The target is a molybdenum cofactor synthesis domain from Thermoprotei: MSISFLVIVVSDNVFQGLKKDISGEFAVETLKDNGYVVVDKVVVPNNPREIIRVIRERRGDVLLFIGGTGPGPRDITVDTVESIAWRKLPGFGELFRRLSFEEIGYRGIISRAELFILYDGRIAVVLPGSTGAVKLGLKILLETIPHIYEEVWRFEGPHKT

The starting design is an 82-residue minibinder: MSDEFAGLSPAEKVKRRGELLADPNVPGREKIAALARAVAISLRREDFDGLREILSPEAIEYWLSEFRKPPAAIEIYTDPDD

In silico complex, binder last:
Amino acid sequence: MSISFLVIVVSDNVFQGLKKDISGEFAVETLKDNGYVVVDKVVVPNNPREIIRVIRERRGDVLLFIGGTGPGPRDITVDTVESIAWRKLPGFGELFRRLSFEEIGYRGIISRAELFILYDGRIAVVLPGSTGAVKLGLKILLETIPHIYEEVWRFEGPHKT
Amino acid sequence: MSDEFAGLSPAEKVKRRGELLADPNVPGREKIAALARAVAISLRREDFDGLREILSPEAIEYWLSEFRKPPAAIEIYTDPDD
Repeated sequence: MSISFLVIVVSDNVFQGLKKDISGEFAVETLKDNGYVVVDKVVVPNNPREIIRVIRERRGDVLLFIGGTGPGPRDITVDTVESIAWRKLPGFGELFRRLSFEEIGYRGIISRAELFILYDGRIAVVLPGSTGAVKLGLKILLETIPHIYEEVWRFEGPHKT
Repeated sequence: MSDEFAGLSPAEKVKRRGELLADPNVPGREKIAALARAVAISLRREDFDGLREILSPEAIEYWLSEFRKPPAAIEIYTDPDD
């Protein structure tokens, strides 16, 4: 059984047709090359309502958000997903920033890469929009997602305690 | 796409999801999703009778408490008619 991905590019400029989606296309290709099903790639503006709508309306075991992760007022992706998530796996972001330091040095401090577990057991991963960030994020994710998937979806029945 | 819950009342949706939770052949990921939707529907309607057929009182208290923390999450797991 293959883990399925929905790729969500969060970018006003890509949404408006002002910029080509290089990072999202790279993510789709990388996931497929690694044997994962990509159910779709969608582009949304930097708008919390649009992110929530995608989460509600679209399918996928893993929701991979790309973009909108900086410290600015339009960088709302991490904050939006966190606002509806059950929990966060902070080790993902910690490892991402540690390894990012080796590539971009101290500028990695603004990288808000994170991994969340949603109430319905879907996994939501948020990555910065640069191709380098997507490459690094996918390297970490693809090494760990089968184990994360198994642990999150281990359901043994109603809680009796 | 096909929606096995189309046309069901909110109470019927909760009951049907309870049947998924009780079925040993249903995968855990599907049970987790069914639980989330049953809790969300019950919270939105303020009607907890269906959950009492599915979960212990302690489990109900836990999941209602968790879903109330991010109330925006209820919207994700309910249909507009719920």

The site combines a largely hydrophobic stretch of the target (Ile55, Ile84, Trp86, Tyr119) with the aromatic residues Trp153 and Phe155 and the acidic Asp61 and Asp120. All structures and binding effects here are inferred by computation, not observed. Each mutant is made from, and compared with, the template: the best design so far.

Binder Arg29 forms a salt bridge with target Asp61, hydrogen-bonds to Tyr149 and rests on Trp153, while binder Glu75 grazes target Ile52 and Arg56. What does R29W/E75W do?

The mutant ranks far worse and has no reliable modelled placement. Tryptophan cannot keep the salt bridge, a plausible cost, but either change could be responsible.

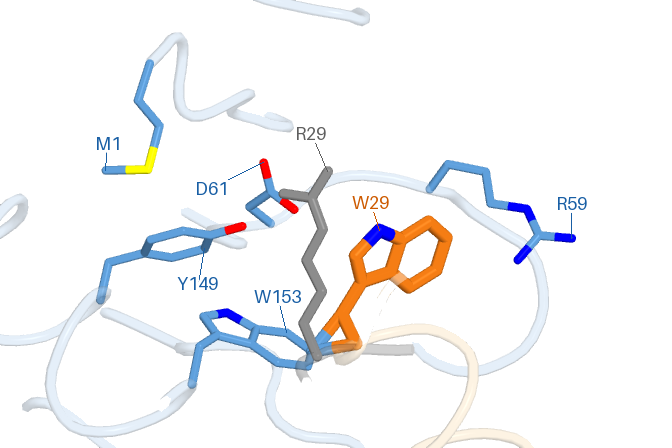
R29W is shown near target Asp61, Tyr149 and Trp153, with the old side chain gray, the new one orange and target residues blue. In every panel, a dashed line is a polar contact in that particular model; the text counts only contacts that most of the models share.

Binder Lys31 lies against target Phe155, and binder Ala33 brushes target Asp120. How does K31L/A33S fare?

It is far inferior by the score. Its position on the target is uncertain, so contacts cannot explain the drop.

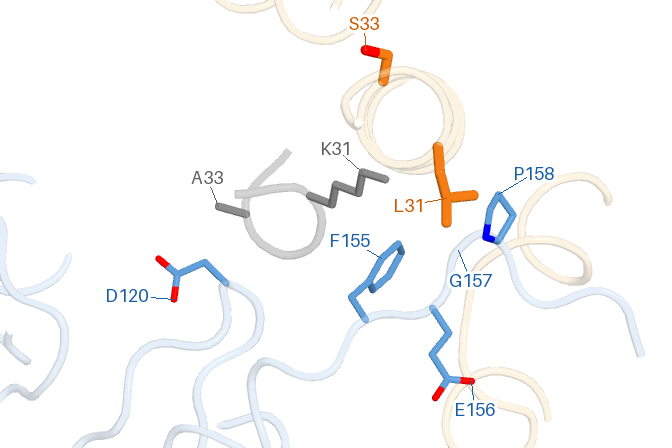
K31L/A33S is overlaid on the template's pose near target Asp120, Phe155 and Pro158.

Binder Leu21 also leans on target Phe155. What follows from L21I?

This mutant ranks worse, and no dependable complex emerges. Branching closer to the backbone may alter the fit in this template, though that is conjecture.

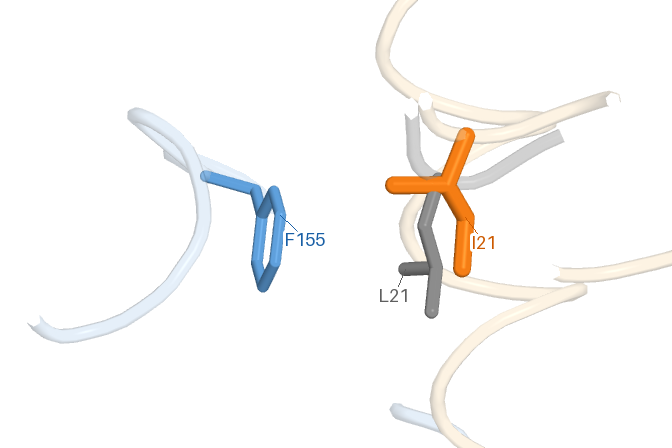
L21I is overlaid on the template's pose beside target Phe155.

What about E58L/A73W, given that binder Glu58 skims target Thr161 and binder Ala73 nestles against target Ile84 and Tyr119?

The pair is expected to reduce affinity greatly. No trustworthy pose is found; tryptophan may be too large for alanine's place, but its effect is not isolated.

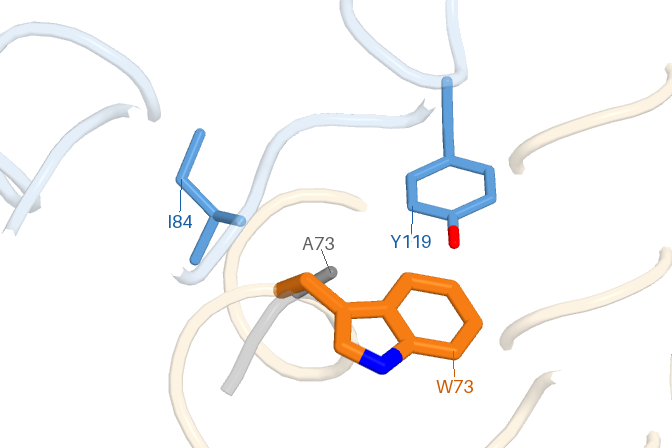
A73W is shown with target Ile84 and Tyr119.

E58F/I76Y changes the same glutamate along with binder Ile76, which sits against target Ile55, Arg56 and Ile84. Where does it rank?

It ranks far worse, again without a credible placement. A tyrosine ring might fit poorly where isoleucine sits, although the phenylalanine could also contribute.

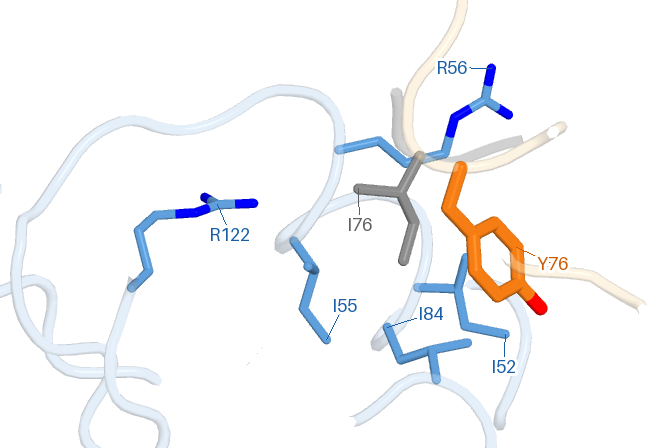
I76Y is shown among target Ile55, Arg56 and Ile84.

Binder Pro70, in a loop, touches target Tyr119. What is the effect of P70S?

The mutant ranks far better and becomes the template. Ser70 contacts target Ile84 and Tyr119 and hydrogen-bonds to Tyr119 and the Ala85 backbone. Elsewhere, binder Tyr62 gains a hydrogen bond to target Trp86, while binder Tyr77 loses one to the target's Tyr119 backbone. Serine offers a hydroxyl and a backbone NH that proline lacks, which probably lets the loop engage polar groups within this hydrophobic stretch.

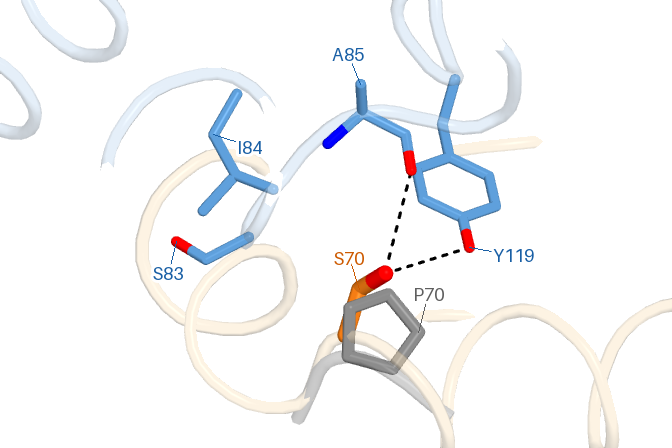
P70S is shown with target Ile84, Ala85 and Tyr119.

In the binder's first helix, Arg17 has no lasting target contact, and Leu21 now only grazes target Phe155. How does R17H/L21I compare?

It is superior by the score, and both changes are carried forward. His17 makes no steady contact either, but Ile21 settles against Phe155, and binder Tyr77 gains hydrogen bonds to the target backbone at Tyr119 and Asp120. Since L21I alone ranks worse in the starting design, any benefit from it may depend on Ser70 or His17.

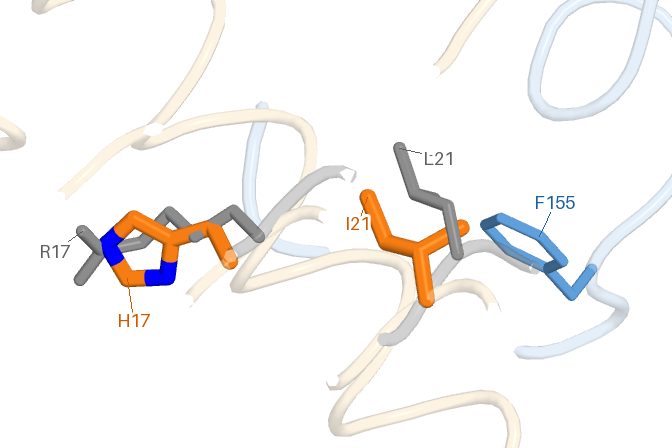
R17H/L21I is shown with target Phe155.

Binder Arg29 meets target Asp61 and Trp153, while binder Glu66 lies against target Trp86 and Tyr119 and hydrogen-bonds to both. What happens with R29K/E66L?

The changes are expected to reduce affinity. Lys29 preserves the salt bridge and packing, whereas Leu66 keeps only its packing against Tyr119. Binder Ser70 also loses its Ile84 contact and both its hydrogen bonds. It bonds to the target's Ser83 backbone instead, and binder Ala72 reaches target Ile52, apparently without compensating. Position 66 seems the likelier cause.

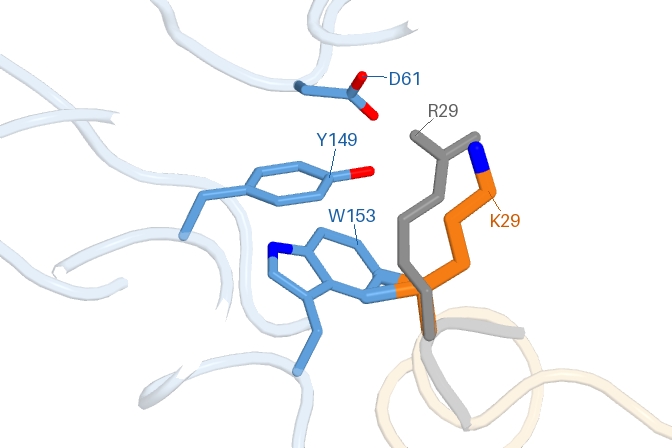
R29K is shown with target Asp61, Tyr149 and Trp153.

Binder Ser56, in a loop, hydrogen-bonds to the backbone of target Thr161, and binder Ala73 still abuts target Ile84 and Tyr119. What comes of S56H/A73F?

The result ranks far worse. His56 touches Thr161 without those bonds, and Phe73 keeps alanine's partners. Despite some new contacts elsewhere, binder Glu66 loses target Trp86 and binder Ala36 loses target Tyr119. Lost bonds, displacement by the larger ring, or both may be to blame.

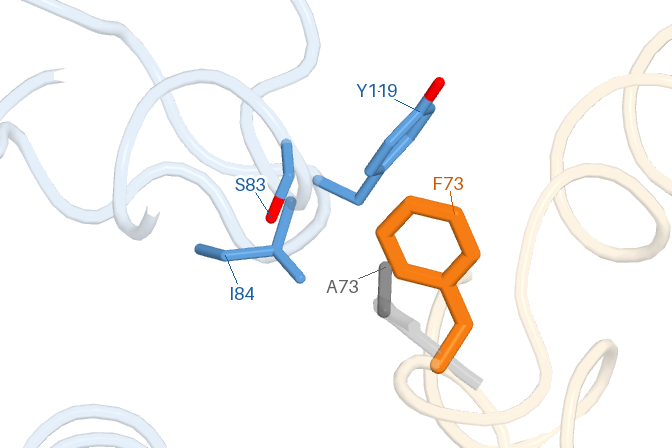
A73F is shown with target Ser83, Ile84 and Tyr119.

Binder Ile32 is surrounded by target Asp120, Trp153, Phe155 and His159. How does I32H do?

It ranks about the same, so the template keeps isoleucine. His32 retains those neighbours, adds target Gly121 and hydrogen-bonds to the target backbone at Val152 and Arg154. These gains may be offset by the lost bonds from binder Glu66 to target Trp86 and from binder Tyr77 to target Tyr119.

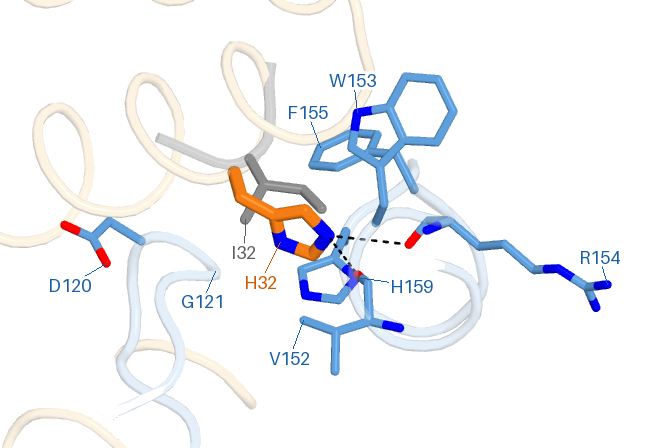
I32H is shown amid target Asp120, Val152, Trp153, Arg154, Phe155 and His159.

What if E66I alone replaces the binder glutamate that engages target Trp86 and Tyr119?

A large reduction in affinity is expected. Ile66 keeps the packing and backbone hydrogen bond with Tyr119 but loses Trp86, and binder Ser70 switches partners as it does alongside Leu66. New backbone bonds from binder Glu75 and Thr78 to target Arg56 do not rescue it. Glutamate probably both holds Trp86 and helps position the nearby loop.

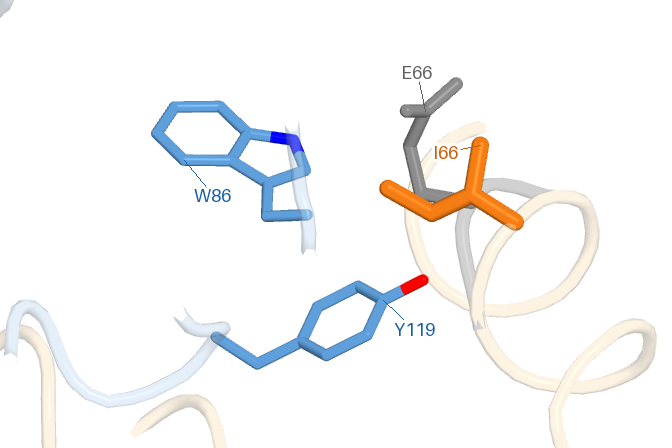
E66I is shown with target Trp86 and Tyr119.

Binder Phe67 presses against target Tyr119. What does F67A bring?

By the score, it is inferior. Alanine scarcely reaches Tyr119, and binder Tyr77 loses both hydrogen bonds to the target backbone. The ring likely supports neighbouring contacts as well as making its own.

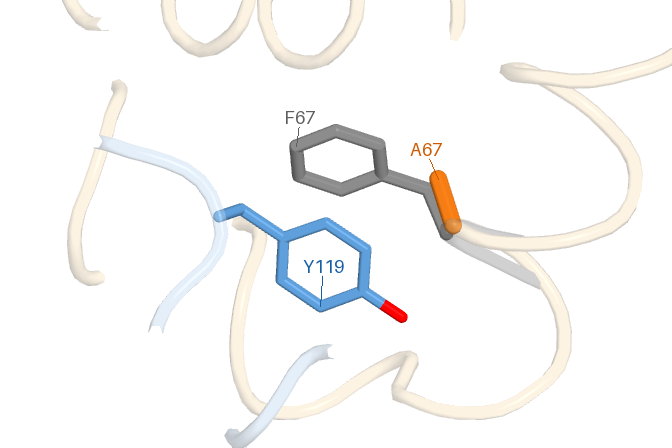
F67A is shown beside target Tyr119.

Binder Tyr77 lies on target Tyr119 and Asp120 and bonds to their backbone. How does Y77D rank?

It ranks far worse. Those interactions vanish, Asp77 sits near the similarly charged Asp120, and binder Ser70 loses target Ile84 and Ala85. Repulsion probably compounds the loss of aromatic packing.

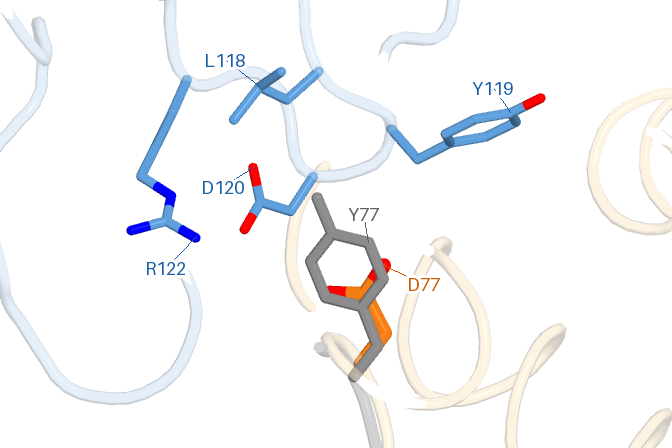
Y77D is shown with target Tyr119, Asp120 and Arg122.

Binder Lys31 still rests on target Phe155. What is predicted for K31W?

The change is expected to reduce affinity. Trp31 also meets Phe155 and gains no other partner, so the contacts leave the decline unexplained.

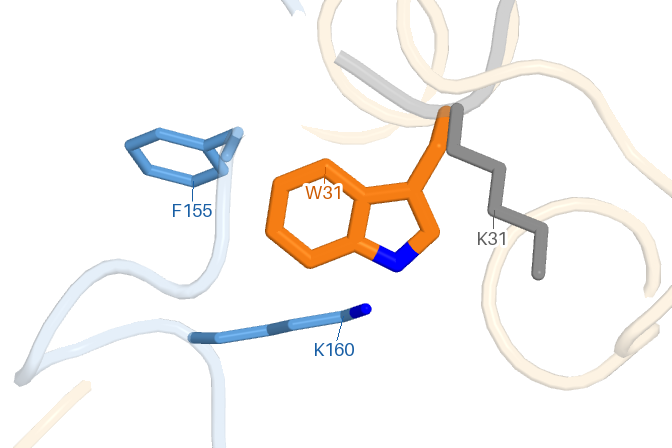
K31W is shown with target Phe155 and Lys160.

R29V/K31L replaces the binder arginine that meets target Asp61 and Trp153, plus the lysine beside target Phe155. How does it compare?

This mutant is far inferior by the score. Val29 still touches Trp153 but forms no salt bridge, while Leu31 leaves Phe155 and only brushes target Pro158. Either loss could matter.

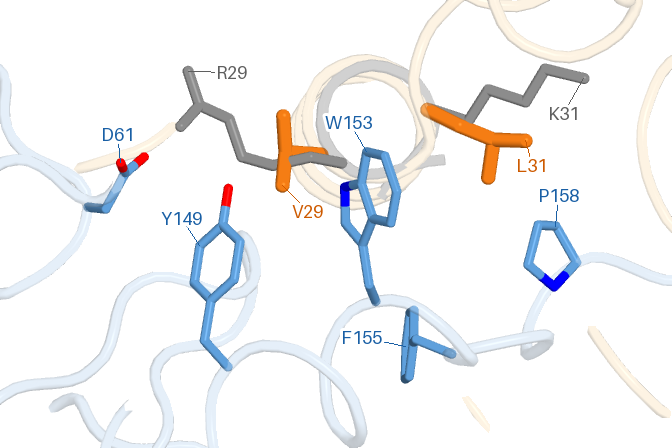
R29V/K31L is shown with target Asp61, Trp153, Phe155 and Pro158.

The best design overall carries R17H/L21I/P70S, ranks far better than the start and has a confidently predicted interface: MSDEFAGLSPAEKVKRHGELIADPNVPGREKIAALARAVAISLRREDFDGLREILSPEAIEYWLSEFRKSPAAIEIYTDPDD

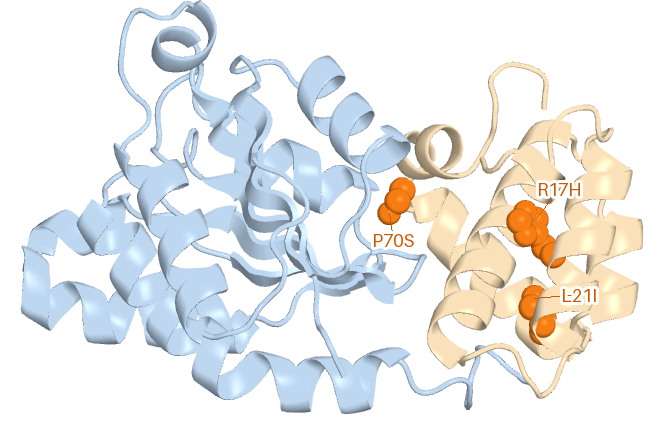
The final complex shows the target in pale blue and the binder in pale orange, with the R17H/L21I/P70S side chains as orange spheres.

The predictions favor a binder that surrounds target Tyr119 with packing and hydrogen bonds: a small polar serine at binder position 70, aromatic rings at 67 and 77, and glutamate at 66 reaching target Trp86. Paired changes suggest, less firmly, keeping a small residue at 73, isoleucine at 76, serine at 56 and a positive charge at 29 facing target Asp61. Around target Phe155, the favored design has Lys31, isoleucine or histidine at 32, and Ile21 in company with His17 and Ser70. The predictions argue against aliphatic residues at 66, alanine at 67, tryptophan at 31, and an acid at 77 beside target Asp120. No mutant that introduces a large aromatic residue ranks better than its template.